# Mutating a nanobody against a putative zinc ribbon domain-containing protein

The target, a putative zinc ribbon domain-containing protein: MVQKTICQSCGTPIVSEEEFGTNADGSLNYEYCRKCFQNGKFTEPNITMEEMIKKVATEMIEIEKIPSKYAYKIAREYIPELKRWRSGPKS

The starting nanobody, numbered sequentially along the chain: QVQLQESGGGLVQPGGSLRLSCAASGSTSAIFEMGWYRQAPGKQRELVAAIRIDGITRYADSVKGRFTISRDNAKNTVYLQMNSLKPEDTAVYYCTAALYFESDPYWGQGTQVTVSS

Predicted starting complex, target first:
Amino acid sequence: MVQKTICQSCGTPIVSEEEFGTNADGSLNYEYCRKCFQNGKFTEPNITMEEMIKKVATEMIEIEKIPSKYAYKIAREYIPELKRWRSGPKS
Amino acid sequence: QVQLQESGGGLVQPGGSLRLSCAASGSTSAIFEMGWYRQAPGKQRELVAAIRIDGITRYADSVKGRFTISRDNAKNTVYLQMNSLKPEDTAVYYCTAALYFESDPYWGQGTQVTVSS
Repeated sequence: MVQKTICQSCGTPIVSEEEFGTNADGSLNYEYCRKCFQNGKFTEPNITMEEMIKKVATEMIEIEKIPSKYAYKIAREYIPELKRWRSGPKS
Repeated sequence: QVQLQESGGGLVQPGGSLRLSCAASGSTSAIFEMGWYRQAPGKQRELVAAIRIDGITRYADSVKGRFTISRDNAKNTVYLQMNSLKPEDTAVYYCTAALYFESDPYWGQGTQVTVSS
């Protein structure tokens, strides 16, 4: 039952089966969450990495009363390393 | 790193109530979901209830209508109100926290709940 994965687009932990994204054939996608990936496509295909950083940081700030500087520090550190945003293998 | 401290367990008669608390400390700013799992002797650990930072809750079918999870974001504390307790609710109850960007949740040490005459 405990899922040990994070969404490779937004970094949220995927905590239940219904939070996994969906492929074009309706099967579960185990790399991305439902909010980011549906029917084989990103729900926000044109969002930039910087916009995703702001989106995730804003969610953390609005709900958790986290200092704005700390939320952005975390998001800036981790978002670029997710599969959606990586430019390729490190040399 | 997150540390989780459970409290509120104990011995209670069938039909009684208990309120469990779990306080999170340490690097708590990235918590996405907190919740409770339980494990009875000889059984697998199972979800009881969880609450996301946006307030969305989920419950095991066996506790729906009897247990209520709630969260005090200012105190980084989650509560489990357990009503109409039954002997089959006897277990060690573990607090959990799932964080942004971390694949493995954090676990508390557990608190014993015993429902017996």

All structures and effects here are computed rather than measured, with each outcome drawn from a comparison of predicted interfaces.

## I53→K and R58→N

The first design changes two CDR2 residues of the nanobody. The starting sequence has no reliable placement on the target, so neither I53 nor R58 has a known partner. The result is a poorer predicted binder, and the parent sequence stays. One positive charge is added and another removed, but the complex remains too uncertain to explain the loss.

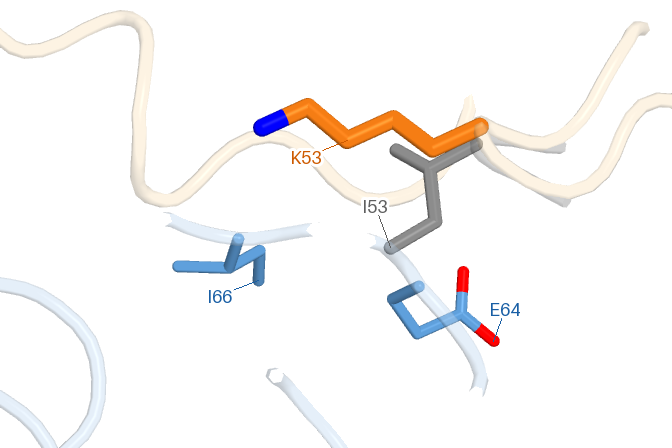
I53→K near target E64 and I66, with the old binder overlaid on the new pose, the old side chain gray, the new one orange and target residues blue. These views use one predicted model apiece and draw its polar contacts as dashes; only those that persist from model to model count as bonds in the text.

## R52→W

R52, also in CDR2 and without assigned contacts, trades its charge for a large aromatic ring. This is predicted to weaken binding and is dropped. No dependable pose emerges to show why.

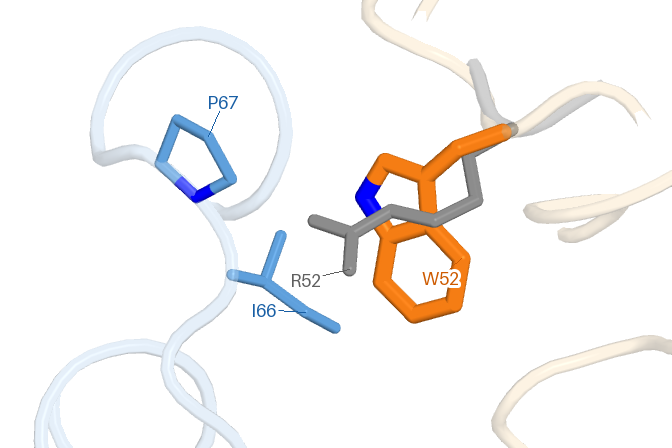
R52→W near target I66 and P67, with the old binder overlaid on the new pose.

## R58→K and F101→W

This design keeps the charge at position 58 and enlarges the ring at 101, in CDR3, where the parent's contacts are likewise unknown. Both mutations are conservative, yet together they bring a predicted loss and are discarded. The placement is still unresolved.

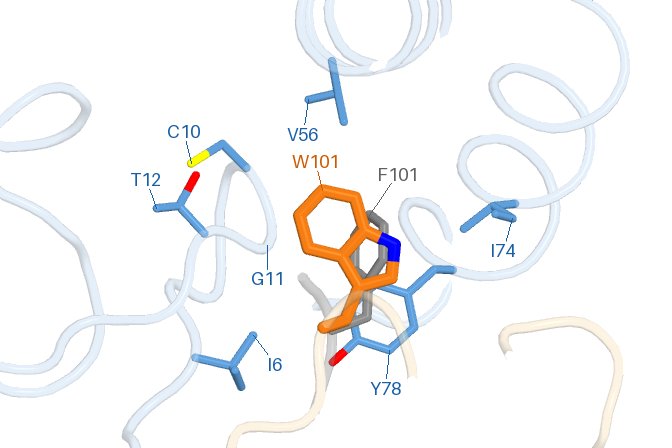
F101→W with target G11, V56, I74 and Y78.

## L99→I and F101→V

Two CDR3 residues with no established partners become β-branched, and F101 gives up its ring. By the model, this nanobody is less likely to bind, so the parent is retained. Less hydrophobic surface could be the cause, though no trustworthy structure supports the idea.

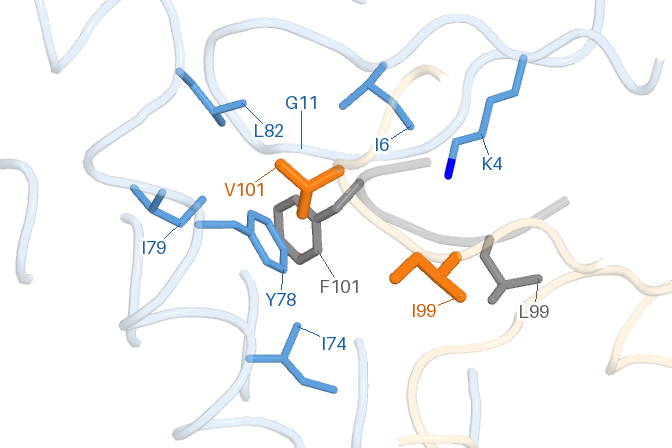
L99→I and F101→V with target I6, G11, I74 and Y78.

## F101→A and E102→D

Here F101 shrinks to a methyl side chain and its acidic neighbor shortens by one carbon, again with no known contacts at stake. The pair is predicted to weaken binding and is set aside. Its pose is too doubtful to tell which truncation matters.

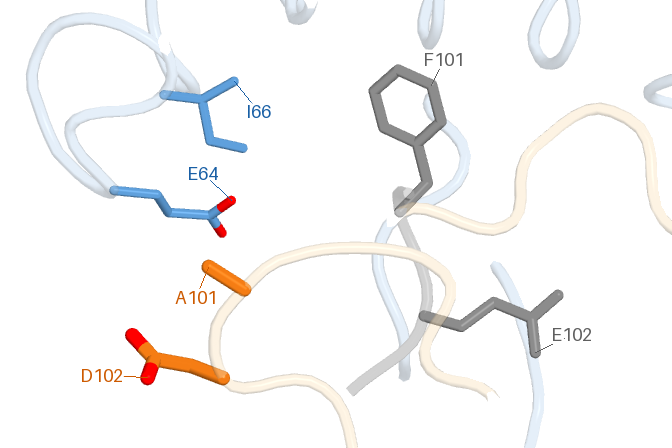
F101→A and E102→D near target E64 and I66, with the old binder overlaid on the new pose.

## F32→Y and I53→W

F32 in CDR1 gains a hydroxyl and I53 becomes an indole; neither starts with a defined partner. A predicted loss follows, leaving the parent in place. The added bulk does not settle the nanobody on the target.

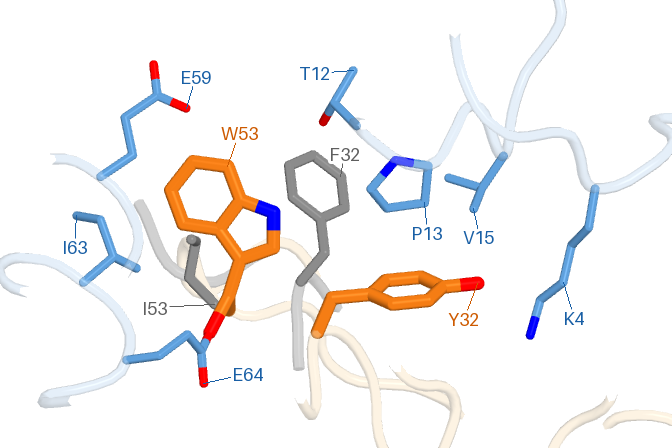
F32→Y and I53→W with target P13, V15, I63 and E64.

## D54→L and A98→S

CDR2 exchanges an acid for a hydrophobic residue, while CDR3 gains a small polar one, both at positions whose contacts are undetermined. This design is a poorer predicted binder and is not kept. There is no firm structure from which to infer a reason.

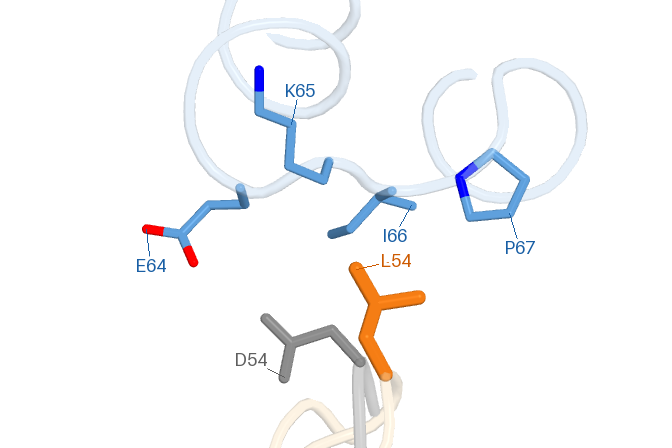
D54→L near target E64, K65 and I66, with the old binder overlaid on the new pose.

## Y100→Q and S103→Q

Glutamine replaces one large and one small CDR3 residue, neither yet tied to a target surface. The model finds binding less likely, and the starting sequence remains the parent. The new amides form no interactions that can be trusted.

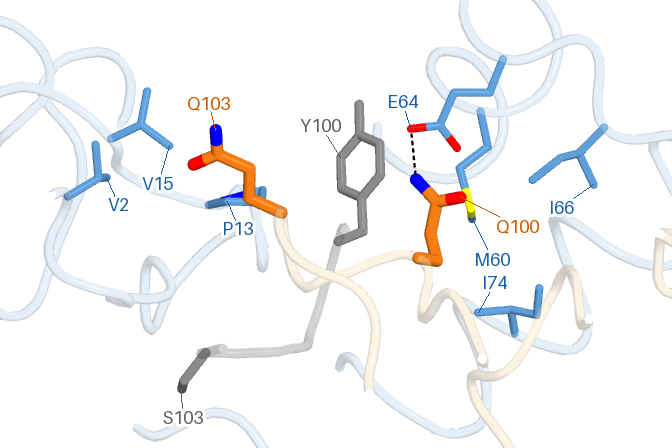
Y100→Q and S103→Q with target V2, P13, M60 and E64.

## A30→L and D104→E

Both mutations lengthen side chains of unknown contact, A30 in CDR1 and D104 in CDR3. The outcome is a predicted gain, and this design becomes the parent sequence.

The nanobody now has a defined pose. Its L30 rests against I74 in a target helix, while E104 finds no consistent partner. Leucine plausibly reaches a hydrophobic surface that alanine is too short to cover, but the two mutations are not tested separately.

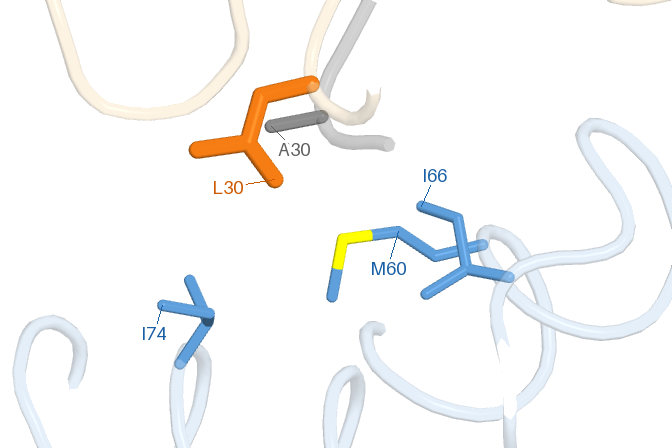
A30→L with target M60, I66 and I74.

## A98→V

In the new parent, A98 of CDR3 lies against P13 in a target loop. Valine here is predicted to strengthen binding and is carried forward. Its partner is still P13, so the likely benefit is a fuller fit, with two more methyl groups available to cover the nonpolar proline ring.

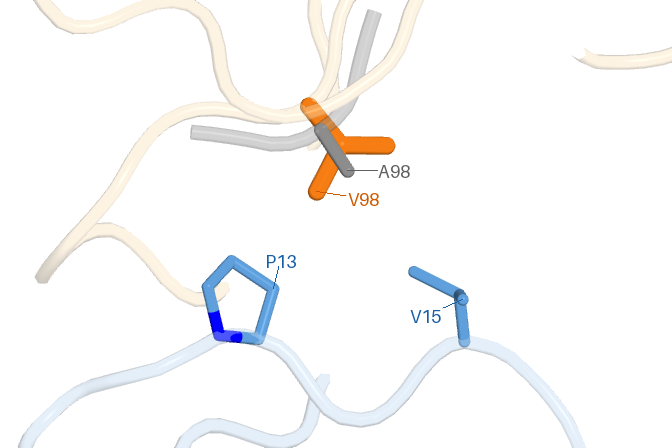
A98→V with target P13 and V15.

## Y100→K and E102→R

The nanobody's Y100 sits against target T12, M60 and E64, while E102 only grazes target I6. Making both positions basic yields a much better predicted binder, which takes over as the parent.

K100 keeps the contact with M60 and forms a salt bridge with E64. Lysine suits such a site because its hydrocarbon stem can lie along methionine while its charged tip meets the acid. R102 hydrogen-bonds to target Q3 through its own backbone, an interaction that does not in itself require arginine.

The wider interface shifts too. Framework Y37 gains a hydrogen bond to the backbone of target M1, and V98 now reaches target Q3 and V15. The nanobody's S29, F32 and I53 loosen their hold on target I66, T12 and I63, respectively. The new polar interactions probably outweigh that lost packing, although the credit belongs to the two mutations jointly.

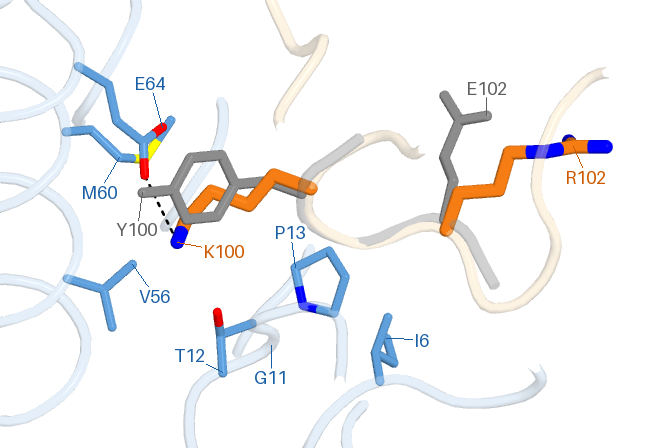
Y100→K and E102→R with target I6, T12, M60 and E64.

## S29→N

S29 in CDR1 only brushes target I66 and Y70. With asparagine, predicted binding is essentially unchanged, and the parent keeps its serine. N29 does lean more fully on Y70, but this seemingly peripheral contact appears to add little.

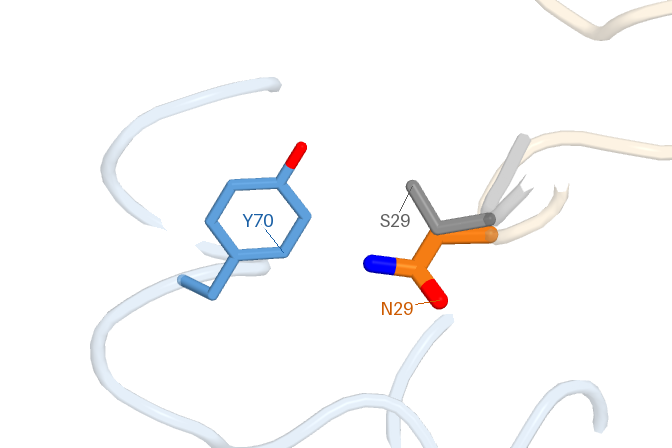
S29→N beside target Y70.

## L99→F and F101→G

The nanobody's L99 makes only glancing contact with target P13. F101 nestles among target G11, M60, I74 and Y78 and shares a main-chain hydrogen bond with G11. Moving the aromatic ring from 101 to 99 causes a large predicted loss, and the design is rejected.

G101 merely skims target I6 and Y78, and the bond to G11 is gone. F99 offers just a light touch on I6. Elsewhere, R52 loses its salt bridge with target E19, and S103 its hydrogen bonds to target Q3 and T5. The ring at 101 probably anchors CDR3 in a hydrophobic pocket, though added bulk at 99 may contribute to the disruption.

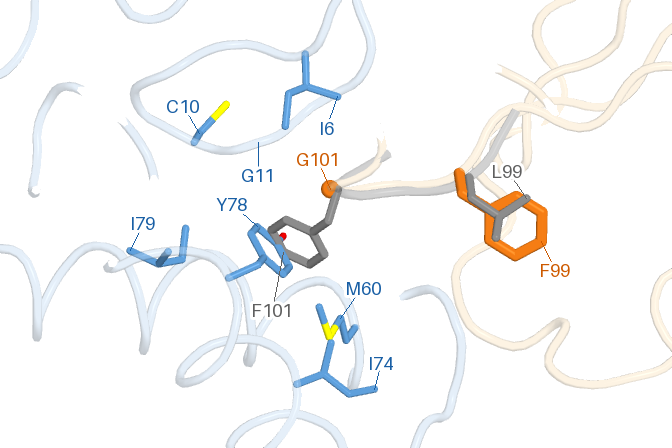
L99→F and F101→G with target G11, M60, I74 and Y78.

## S103→V and E104→D

S103 uses its backbone to hydrogen-bond with target Q3 and with the main chain of T5, while E104 is only marginally in contact with Q3. The double mutant is far less likely to bind, by the model, so neither change is adopted.

V103 loses both bonds and sits loosely by target K4, T5 and I6, and D104 has no stable partner. Y37 also parts from target V2, and V98 from Q3 and V15. A branched side chain at 103 may keep the two chains from approaching closely, but the change at 104 confounds that reading.

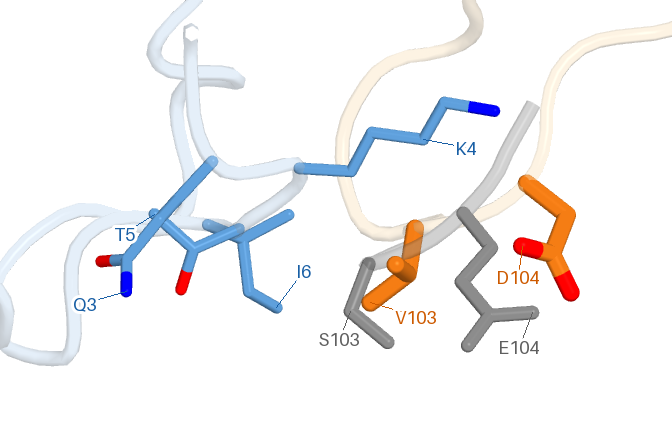
S103→V and E104→D with target Q3, K4, T5 and I6.

## S103→I

The same serine, with its backbone bonds to target Q3 and T5, now changes alone. Isoleucine is predicted to weaken binding sharply, and the parent stands.

I103 presses against target I6, and Y37 picks up a hydrogen bond to target K4. However, both original bonds at 103 disappear, along with R102's bond to Q3 and V98's contacts with Q3 and V15. A bulky β-branched residue here is thus enough to upset the modelled interface, probably by crowding the target's N-terminal segment.

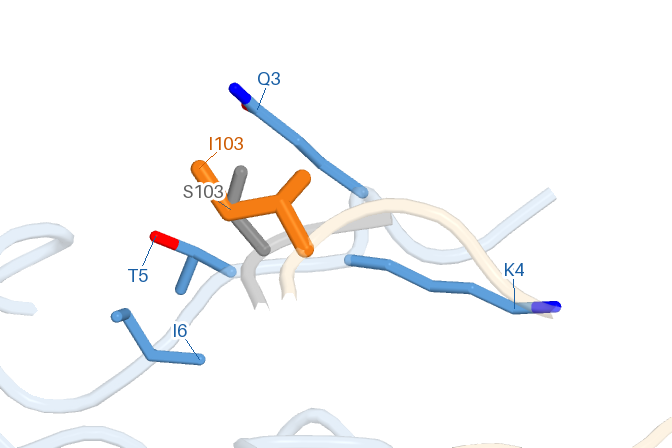
S103→I with target Q3, K4, T5 and I6.

## L99→V and S103→G

This design trims L99, which lightly meets target P13, and removes the side chain of S103, whose backbone engages target Q3 and T5. Predicted binding stays about level, so the parent is not replaced.

V99 remains at the fringe of P13, and G103 preserves both hydrogen bonds. The serine hydroxyl therefore seems dispensable. Taken with valine and isoleucine, glycine suggests that position 103 mainly needs to be small.

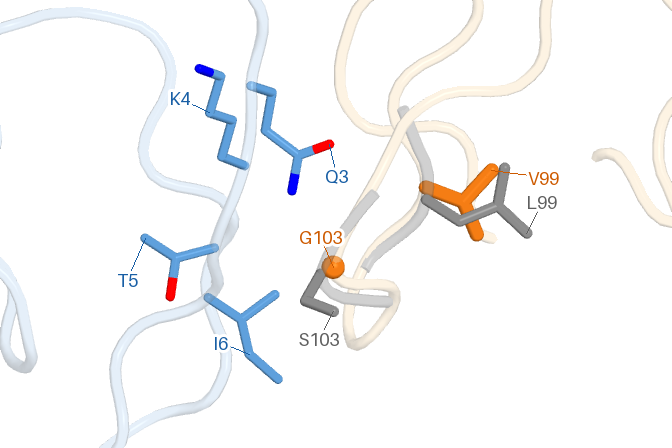
L99→V and S103→G with target Q3, K4, T5 and I6.

## The resulting nanobody

The best design carries A30→L, A98→V, Y100→K, E102→R and D104→E. It is a far better predicted binder than the start, with a confidently modelled interface.

Its sequence: QVQLQESGGGLVQPGGSLRLSCAASGSTSLIFEMGWYRQAPGKQRELVAAIRIDGITRYADSVKGRFTISRDNAKNTVYLQMNSLKPEDTAVYYCTAVLKFRSEPYWGQGTQVTVSS

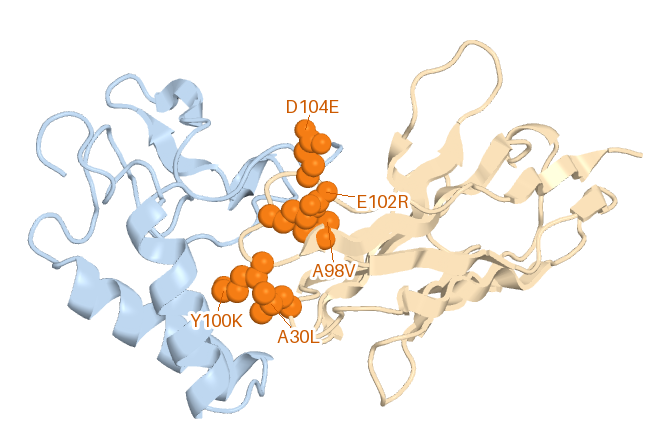
The whole final complex, with the target pale blue, the nanobody pale orange and side chains that differ from the start as orange spheres.

## What this target wants from a binder

The predictions favor a CDR3 that spans the target's helices and N-terminal loops. On the helical side, they favor phenylalanine at nanobody position 101 among target G11, M60, I74 and Y78, lysine at 100 beside M60 and E64, and leucine at 30 against I74. The evidence for each comes from paired mutations.

Along the loops, they favor valine at 98 over target P13 and V15, and serine or glycine at 103, leaving the backbone free to bond with Q3 and T5. The backbone of R102 adds another link to Q3.

Supporting contacts are worth preserving. The nanobody's R52 pairs with target E19, R58 bonds to the backbone of V15, and framework Y37 and W107 cover V2. Positions 29 and 99 appear to tolerate modest changes.

The predictions argue against stripping the ring from 101 or placing a β-branched residue at 103, where new hydrophobic contact comes at the price of backbone hydrogen bonds.